# Pairing with a Strand Edge on a FeoA-like Protein

How do you hold on to the edge of a β-strand? Its backbone offers hydrogen bonds, but water satisfies those too, so a binder must also suit the side chains nearby. Here they are a mixture: greasy leucines and valines lie close to positively charged arginines and a lysine.

Our target is the ferrous iron transporter FeoA-like domain-containing protein from Corynebacterium. All the structures and outcomes we discuss are computed, not measured.

Here is the target: MSLITKTAEGTLARIPVGDSAVIAALDTTPTVARRLQELGLRPGQRVSIMQSTAGGGRVIKVATSRYALSADALRGIKVSVA

And here is our starting minibinder, 73 residues long: SPPGEEVTMDVEGDDYSITARKNGKTRTFRFRATGQPHVIPHLPDGITAEMDPDDGILALSDEDIEKLFALLN

In the binder's fifth strand, G56, L58 and L60 pair backbone to backbone with target S70, A68 and R66. The binder's first strand lies against the target's sheet, a loop approaches the helix carrying target V32, R35 and L36, and the binder's first helix begins beside target K61 and T64. Each mutant is made from the running best and compared with it, beginning with this design.

## The first strand and the target's sheet

We begin with T8D and M9V. Binder T8 rests against target Q51, while M9 reaches across target V59, R66 and A68. Predicted affinity falls sharply, and the mutant cannot be placed reliably on the target. Valine may be too short to cover methionine's patch, though the new aspartate could also contribute.

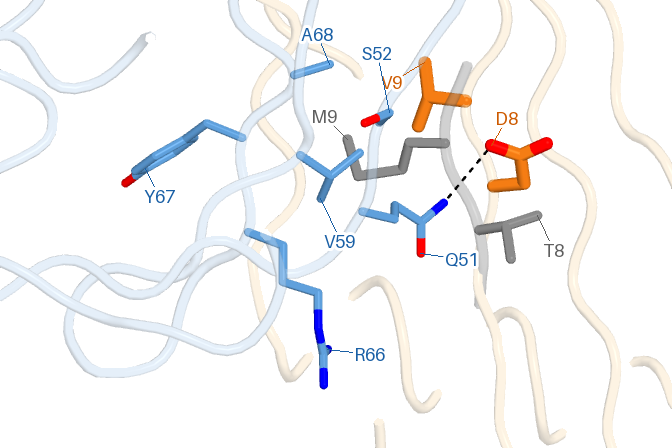
M9V and T8D near target Q51, V59, R66 and A68, with old side chains in gray, new ones in orange and target residues in blue. Only one of the repeated predictions is pictured each time, with dashes for its possible hydrogen bonds; some don't hold up in repeat predictions, and the text doesn't count them.

Now take M9R, G56P and L58M, which change that same methionine and the backbone partners of target S70 and A68. This mutant is expected to be a much weaker binder, and its position is uncertain. Proline lacks a backbone NH and could disrupt the strand pairing, while arginine brings charge to a partly nonpolar patch.

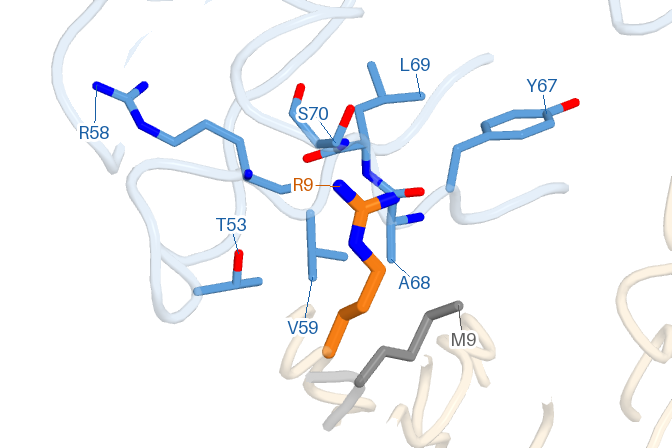
M9R, laid onto the earlier design's pose, near target V59, Y67 and A68.

What about T8E, D52F and D64N? Of the original residues, only T8 keeps a steady contact, with target Q51. The mutant underperforms badly in silico, leaving no dependable interface to inspect. An acid at position 8 is again a suspect, but we cannot separate it from its companions.

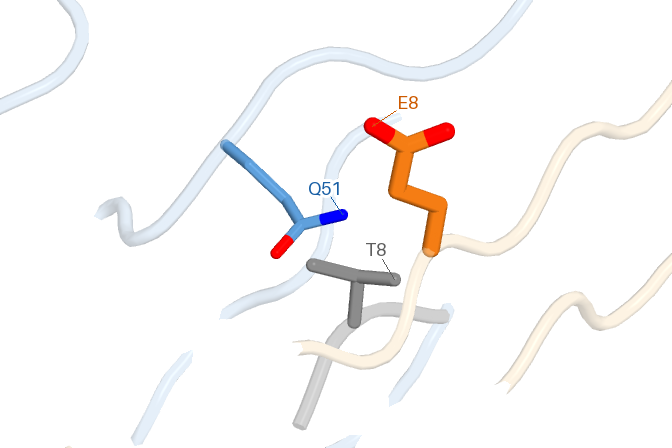
T8E beside target Q51.

M9Y and V11E replace residues that both lean on target A68. Together they are predicted to impair binding severely, and no clear binding mode emerges. A rigid ring may fit poorly where methionine can flex, and glutamate would be costly to bury against alanine.

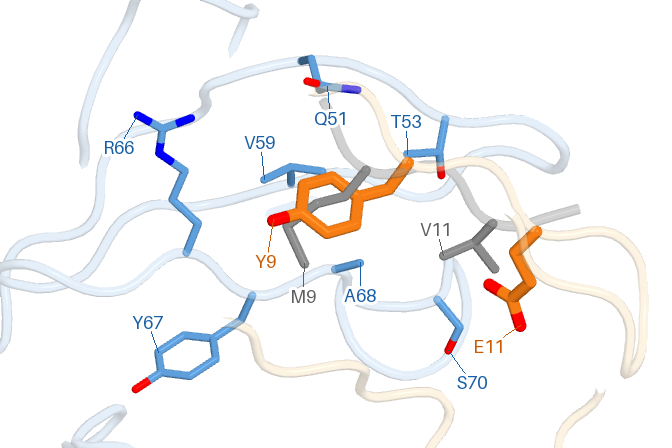
M9Y and V11E near target V59, R66, A68 and S70.

Next, M9V appears with A49V and D55L. Binder M9 covers the sheet, A49 has no regular partner, and D55 touches target V32. The mutant is inferior by the score, again without a trustworthy placement. The drop is milder than with T8D and M9V, but the shortened methionine remains a plausible cause.

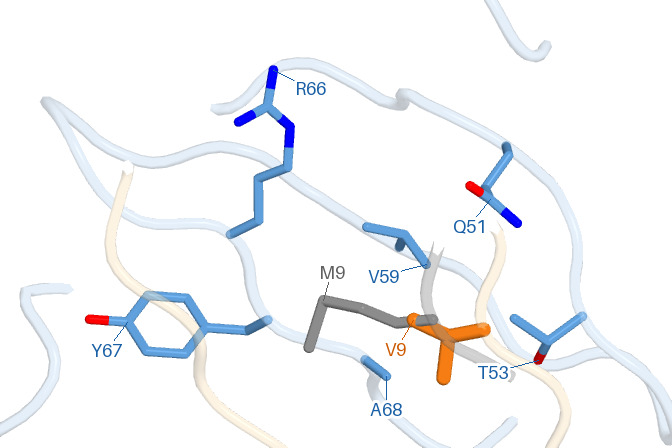
M9V facing target V59, R66, Y67 and A68.

Consider V7E with E12I. The backbone of V7 hydrogen-bonds to target R66, and E12 just grazes target A54. Predicted affinity falls a long way. You might expect glutamate to welcome a nearby arginine, but the modelled complex is too uncertain to explain the loss.

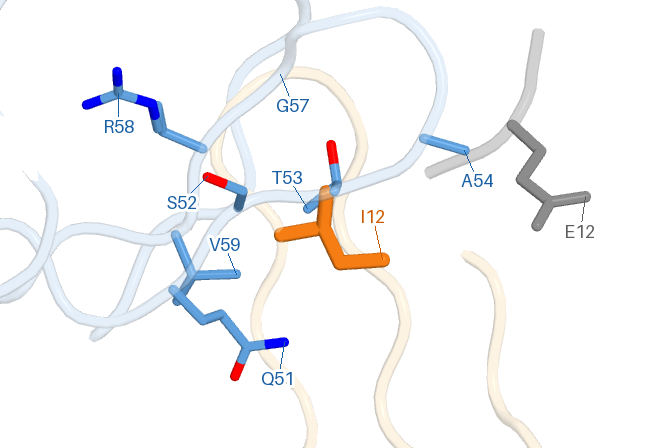
E12I, superimposed on the earlier design's pose, near target T53 and A54.

## The loop at the target's helix, and the paired strand

Our next mutant carries V7L, T8L and D55I, at positions that meet target R66, Q51 and V32, respectively. It outperforms the start by a wide margin in silico and becomes the running best, so all three mutations carry forward.

Binder I55 now lies against target V32, R35 and L36, although I57 gives up its own contact with L36. Nearby, binder E50 meets target L39, and D52 forms a salt bridge with target R35. The backbone of L7 hydrogen-bonds to target Q51, which L8 only brushes. Replacing a charge with a branched hydrocarbon beside the helix's nonpolar face probably helps, but no single mutation can claim the gain.

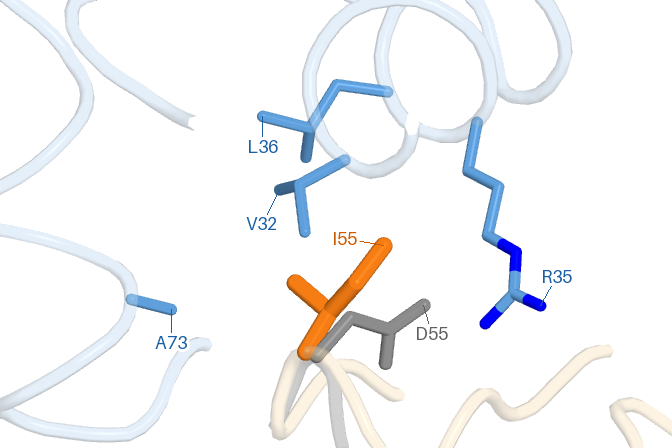
D55I beside target V32, R35 and L36.

From here we try I55F and S61E. Binder I55 holds that helical patch, while S61 skims target T64 and S65. We get a mutant expected to be a far weaker binder. Although E61 hydrogen-bonds to both of those residues, F55 retains only target V32, and binder D10 and E50 lose their packing against target T53 and L39. Perhaps a flat ring suits the helix less well than isoleucine does.

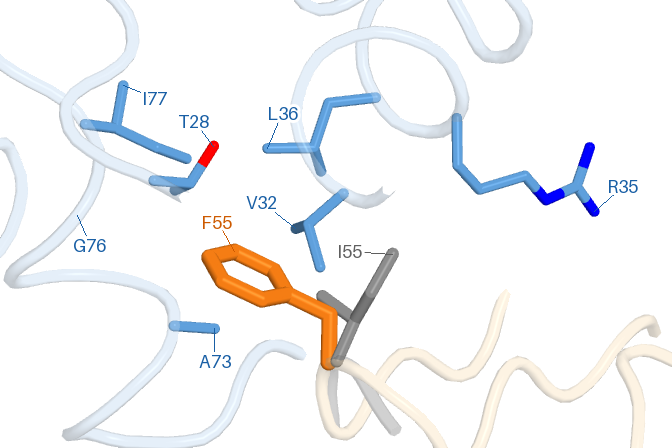
I55F near target V32, R35, L36 and A73.

D54E and S61W alter a loop residue with no lasting contact and that same lightly engaged serine. Predicted affinity falls. Binder E54 stays unengaged and W61 settles against target S65, while D10 stops packing against target T53. The added bulk may shift the binder slightly out of place.

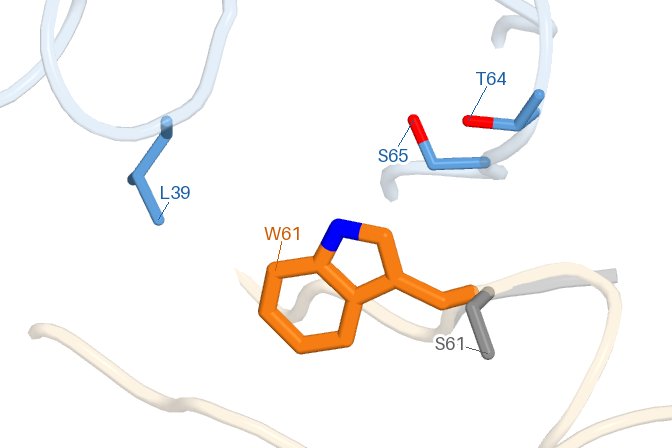
S61W beside target T64 and S65.

Now combine I55H, L58W and I65E. Binder I55 sits on the helix, L58 pairs with target A68, and I65 leans on target R66. The result is far inferior by the score. Binder H55 touches only target V32, even as W58 keeps the pairing and adds packing, and E65 forms a salt bridge with target R66. The first strand also rearranges its hydrogen bonds, and M9 leaves target Y67 and A68. The new contacts apparently cannot repay the lost nonpolar packing.

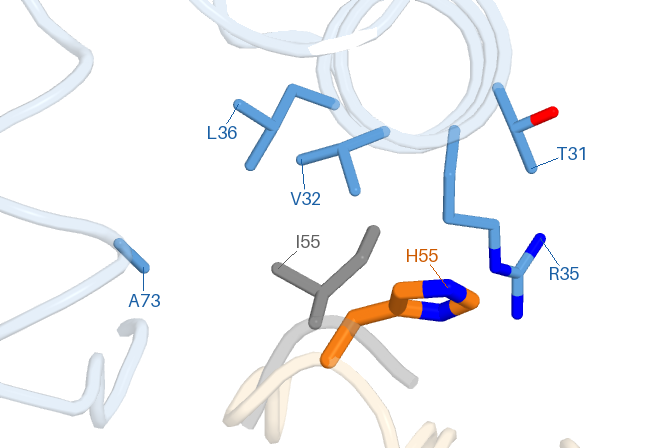
I55H near target V32, R35 and L36.

In L7P, D54N and I55P, we change the backbone partner of target Q51, the free loop aspartate and the isoleucine on the helix. These mutations are predicted to impair binding greatly, with no reliable arrangement of the complex. The prolines are the likely trouble, since each removes a backbone NH and restricts the chain's shape.

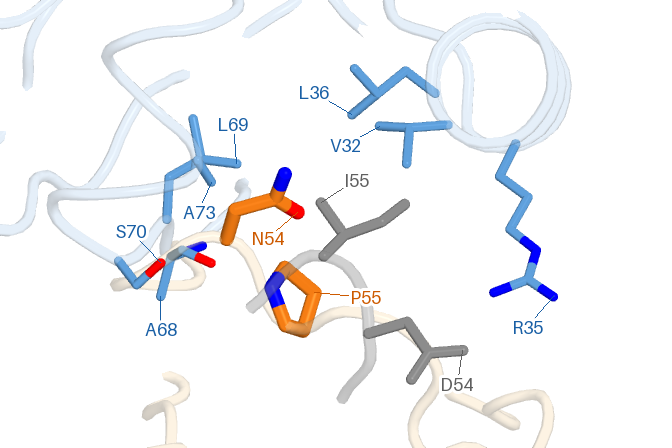
D54N and I55P, laid onto the earlier design's pose, near target V32, R35 and L36.

Then come D10S, H42R and L60I. Binder D10 hydrogen-bonds to and rests on target T53, H42 has no stable contact, and L60 pairs with target R66. Predicted affinity is essentially unchanged, and we keep the running best. Binder S10 only grazes the target, R42 remains free, and I60 preserves the pairing. That suggests the bond to T53 is dispensable and that position 60 accepts a similar hydrocarbon.

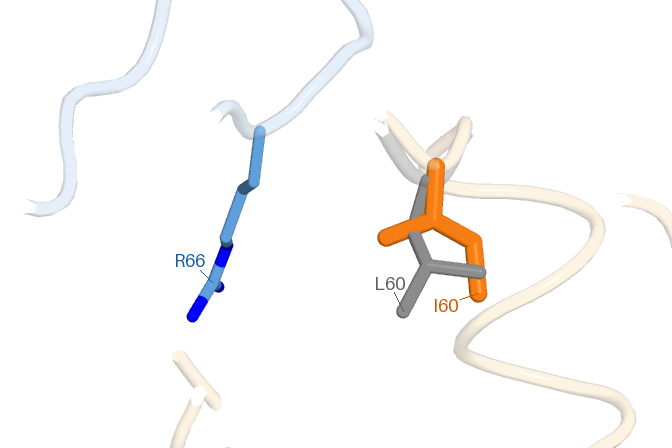
L60I beside target R66.

With D52Q and S61T, we replace the salt-bridge partner of target R35 and the serine near target T64 and S65. This mutant is superior by the score, and both mutations join the running best. Binder Q52 hydrogen-bonds to target R35, as does the backbone of binder P37, while T61 stays peripheral. The backbone of I55 gains a bond to target S70, although some packing against target R35, L39 and T53 is lost. A neutral amide may let the loops settle more favorably, but threonine's preference for strands could also matter.

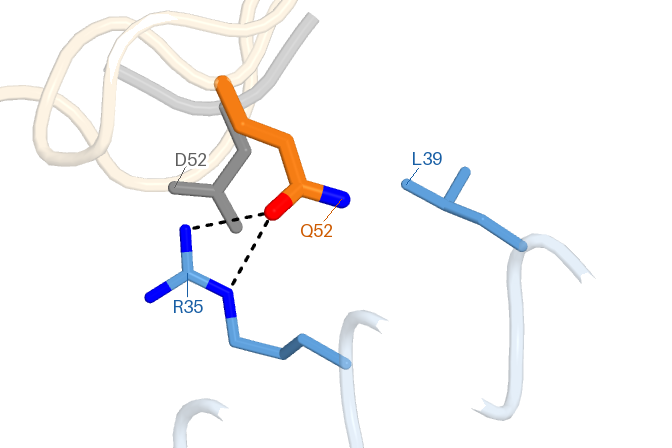
D52Q near target R35 and L39.

## The nonpolar center and its polar rim

Take D10S, I57T and T61S. Binder D10 and T61 now make only glancing contacts, whereas I57 nestles against target L39 and L69. Predicted affinity falls steeply. Binder T57 keeps target L39 but loses L69, and contacts with target R66 and S70 disappear elsewhere. Since serine has been tolerated at both 10 and 61, the likeliest cause is a smaller, polar residue between the target's leucines.

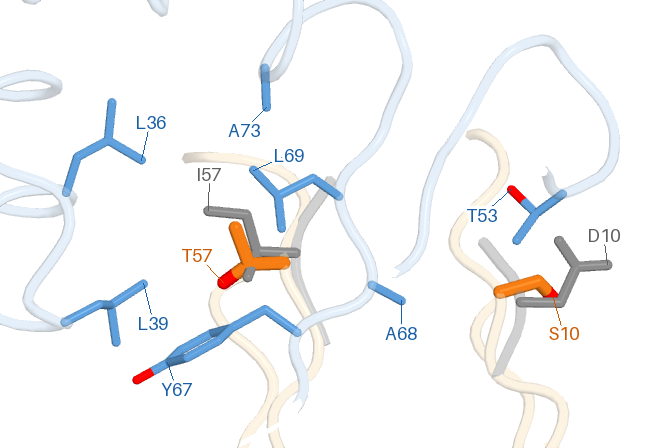
I57T and D10S with target L39, L69 and T53.

Next are V11Y, L58I and D62E. Binder V11 touches target A68 and S70, L58 pairs with target A68, and D62 holds target K61 by a salt bridge and T64 through backbone bonding and packing. The mutant underperforms heavily in silico, and its placement is unresolved. Tyrosine may crowd the sheet, though either companion could also disturb the pairing.

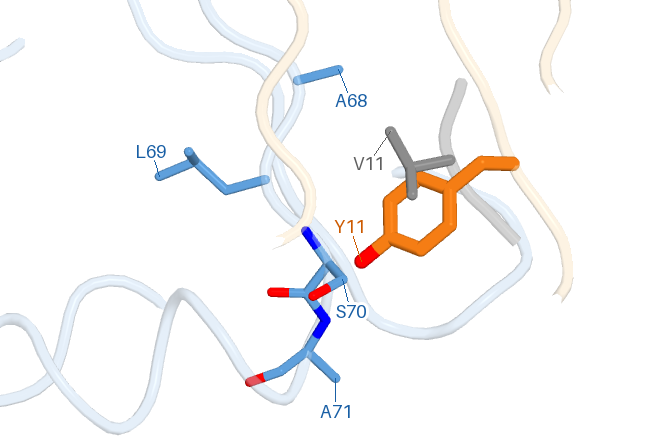
V11Y, superimposed on the earlier design's pose, near target A68 and S70.

What happens with E12D and Q52F? Binder E12 lies against target G55, and Q52 hydrogen-bonds to target R35. The mutant is expected to be a much weaker binder. Neither new residue keeps a steady contact, and target R35 also loses its bond to binder P37 and a salt bridge that binder D54 makes in the running best. Binder D10 regains its bond to target T53, but dismantling the polar network around R35 probably costs more.

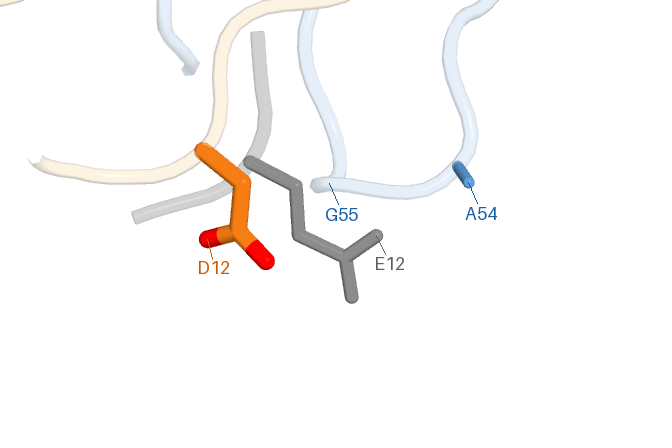
E12D near target A54 and G55.

Now pair E12D with L7V, changing residues that rest on target G55 and R66, respectively. By the score this is about level, so the running best stays. Binder V7 makes only light contact, D12 fits against target A54 and G55, and the backbone of V11 bonds to target T53. So E12D can be tolerated, which points toward Q52F as the previous mutant's main problem.

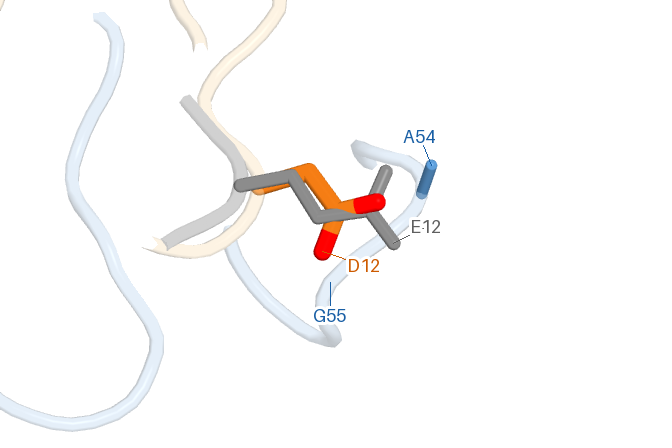
E12D beside target A54 and G55.

Consider D10I, D54W and D62E. Binder D10 is scarcely engaged, while D54 and D62 form salt bridges with target R35 and K61. The mutant is far inferior by the score. Binder I10 remains marginal, W54 spreads over target T31, V32 and R35, and E62 still holds target T64. Both salt bridges vanish, however, along with some first-strand packing and the bond from binder P37. Extra surface seems a poor substitute for well-placed charges.

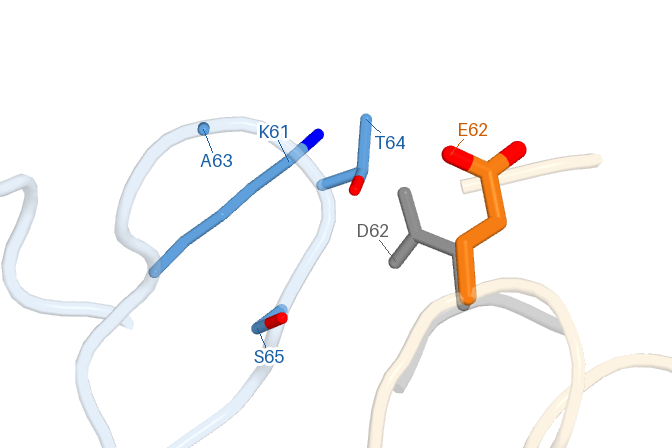
D62E near target K61 and T64.

G56H and L60E change the backbone partners of target S70 and R66. They are predicted to impair binding drastically, and no convincing complex results. Histidine may not fit where glycine does, and glutamate may unsettle a position that accepts leucine or isoleucine.

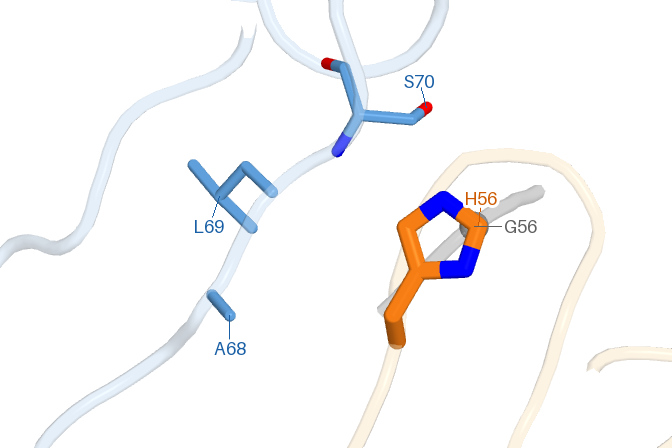
G56H, laid onto the earlier design's pose, near target A68, L69 and S70.

## The interface as a whole

The overall best carries V7L, T8L, D52Q, D55I and S61T. It is expected to be a far stronger binder than the start, and its interface is modelled with confidence.

Here is its sequence: SPPGEELLMDVEGDDYSITARKNGKTRTFRFRATGQPHVIPHLPDGITAEMQPDIGILALTDEDIEKLFALLN

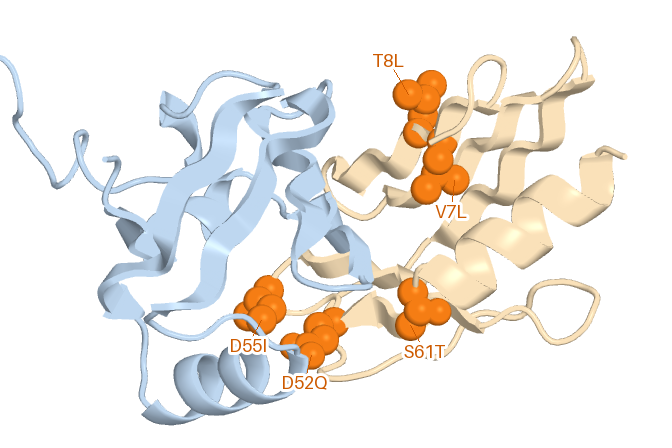
The final complex, with the target in pale blue, the binder in pale orange and side chains that differ from the start as orange spheres.

So what does this target want? The predictions favor an intact strand pairing, with binder G56, L58 and an aliphatic residue at 60 opposite target S70, A68 and R66. Around it they favor nonpolar side chains of moderate size: methionine at 9 and valine at 11 over the sheet, isoleucine at 57 against target L39 and L69, and isoleucine at 55 beside target V32. Leucine or valine serves at 7, alongside leucine at 8.

At the rim, they favor specific polar partners: glutamine at 52 and aspartate at 54 for target R35, and aspartate at 62 for target K61. Position 61 fares best small, while 10 and 12 appear to tolerate modest changes.

Because the mutations come in groups, what to avoid is an inference. The predictions disfavor acids at binder positions 7, 8, 11 and 60, prolines in the contacting strands and loop, a polar residue at 57, and bulky rings in place of compact side chains. They also caution us that a new contact need not raise predicted affinity, so always ask what the rest of the interface gives up to make it.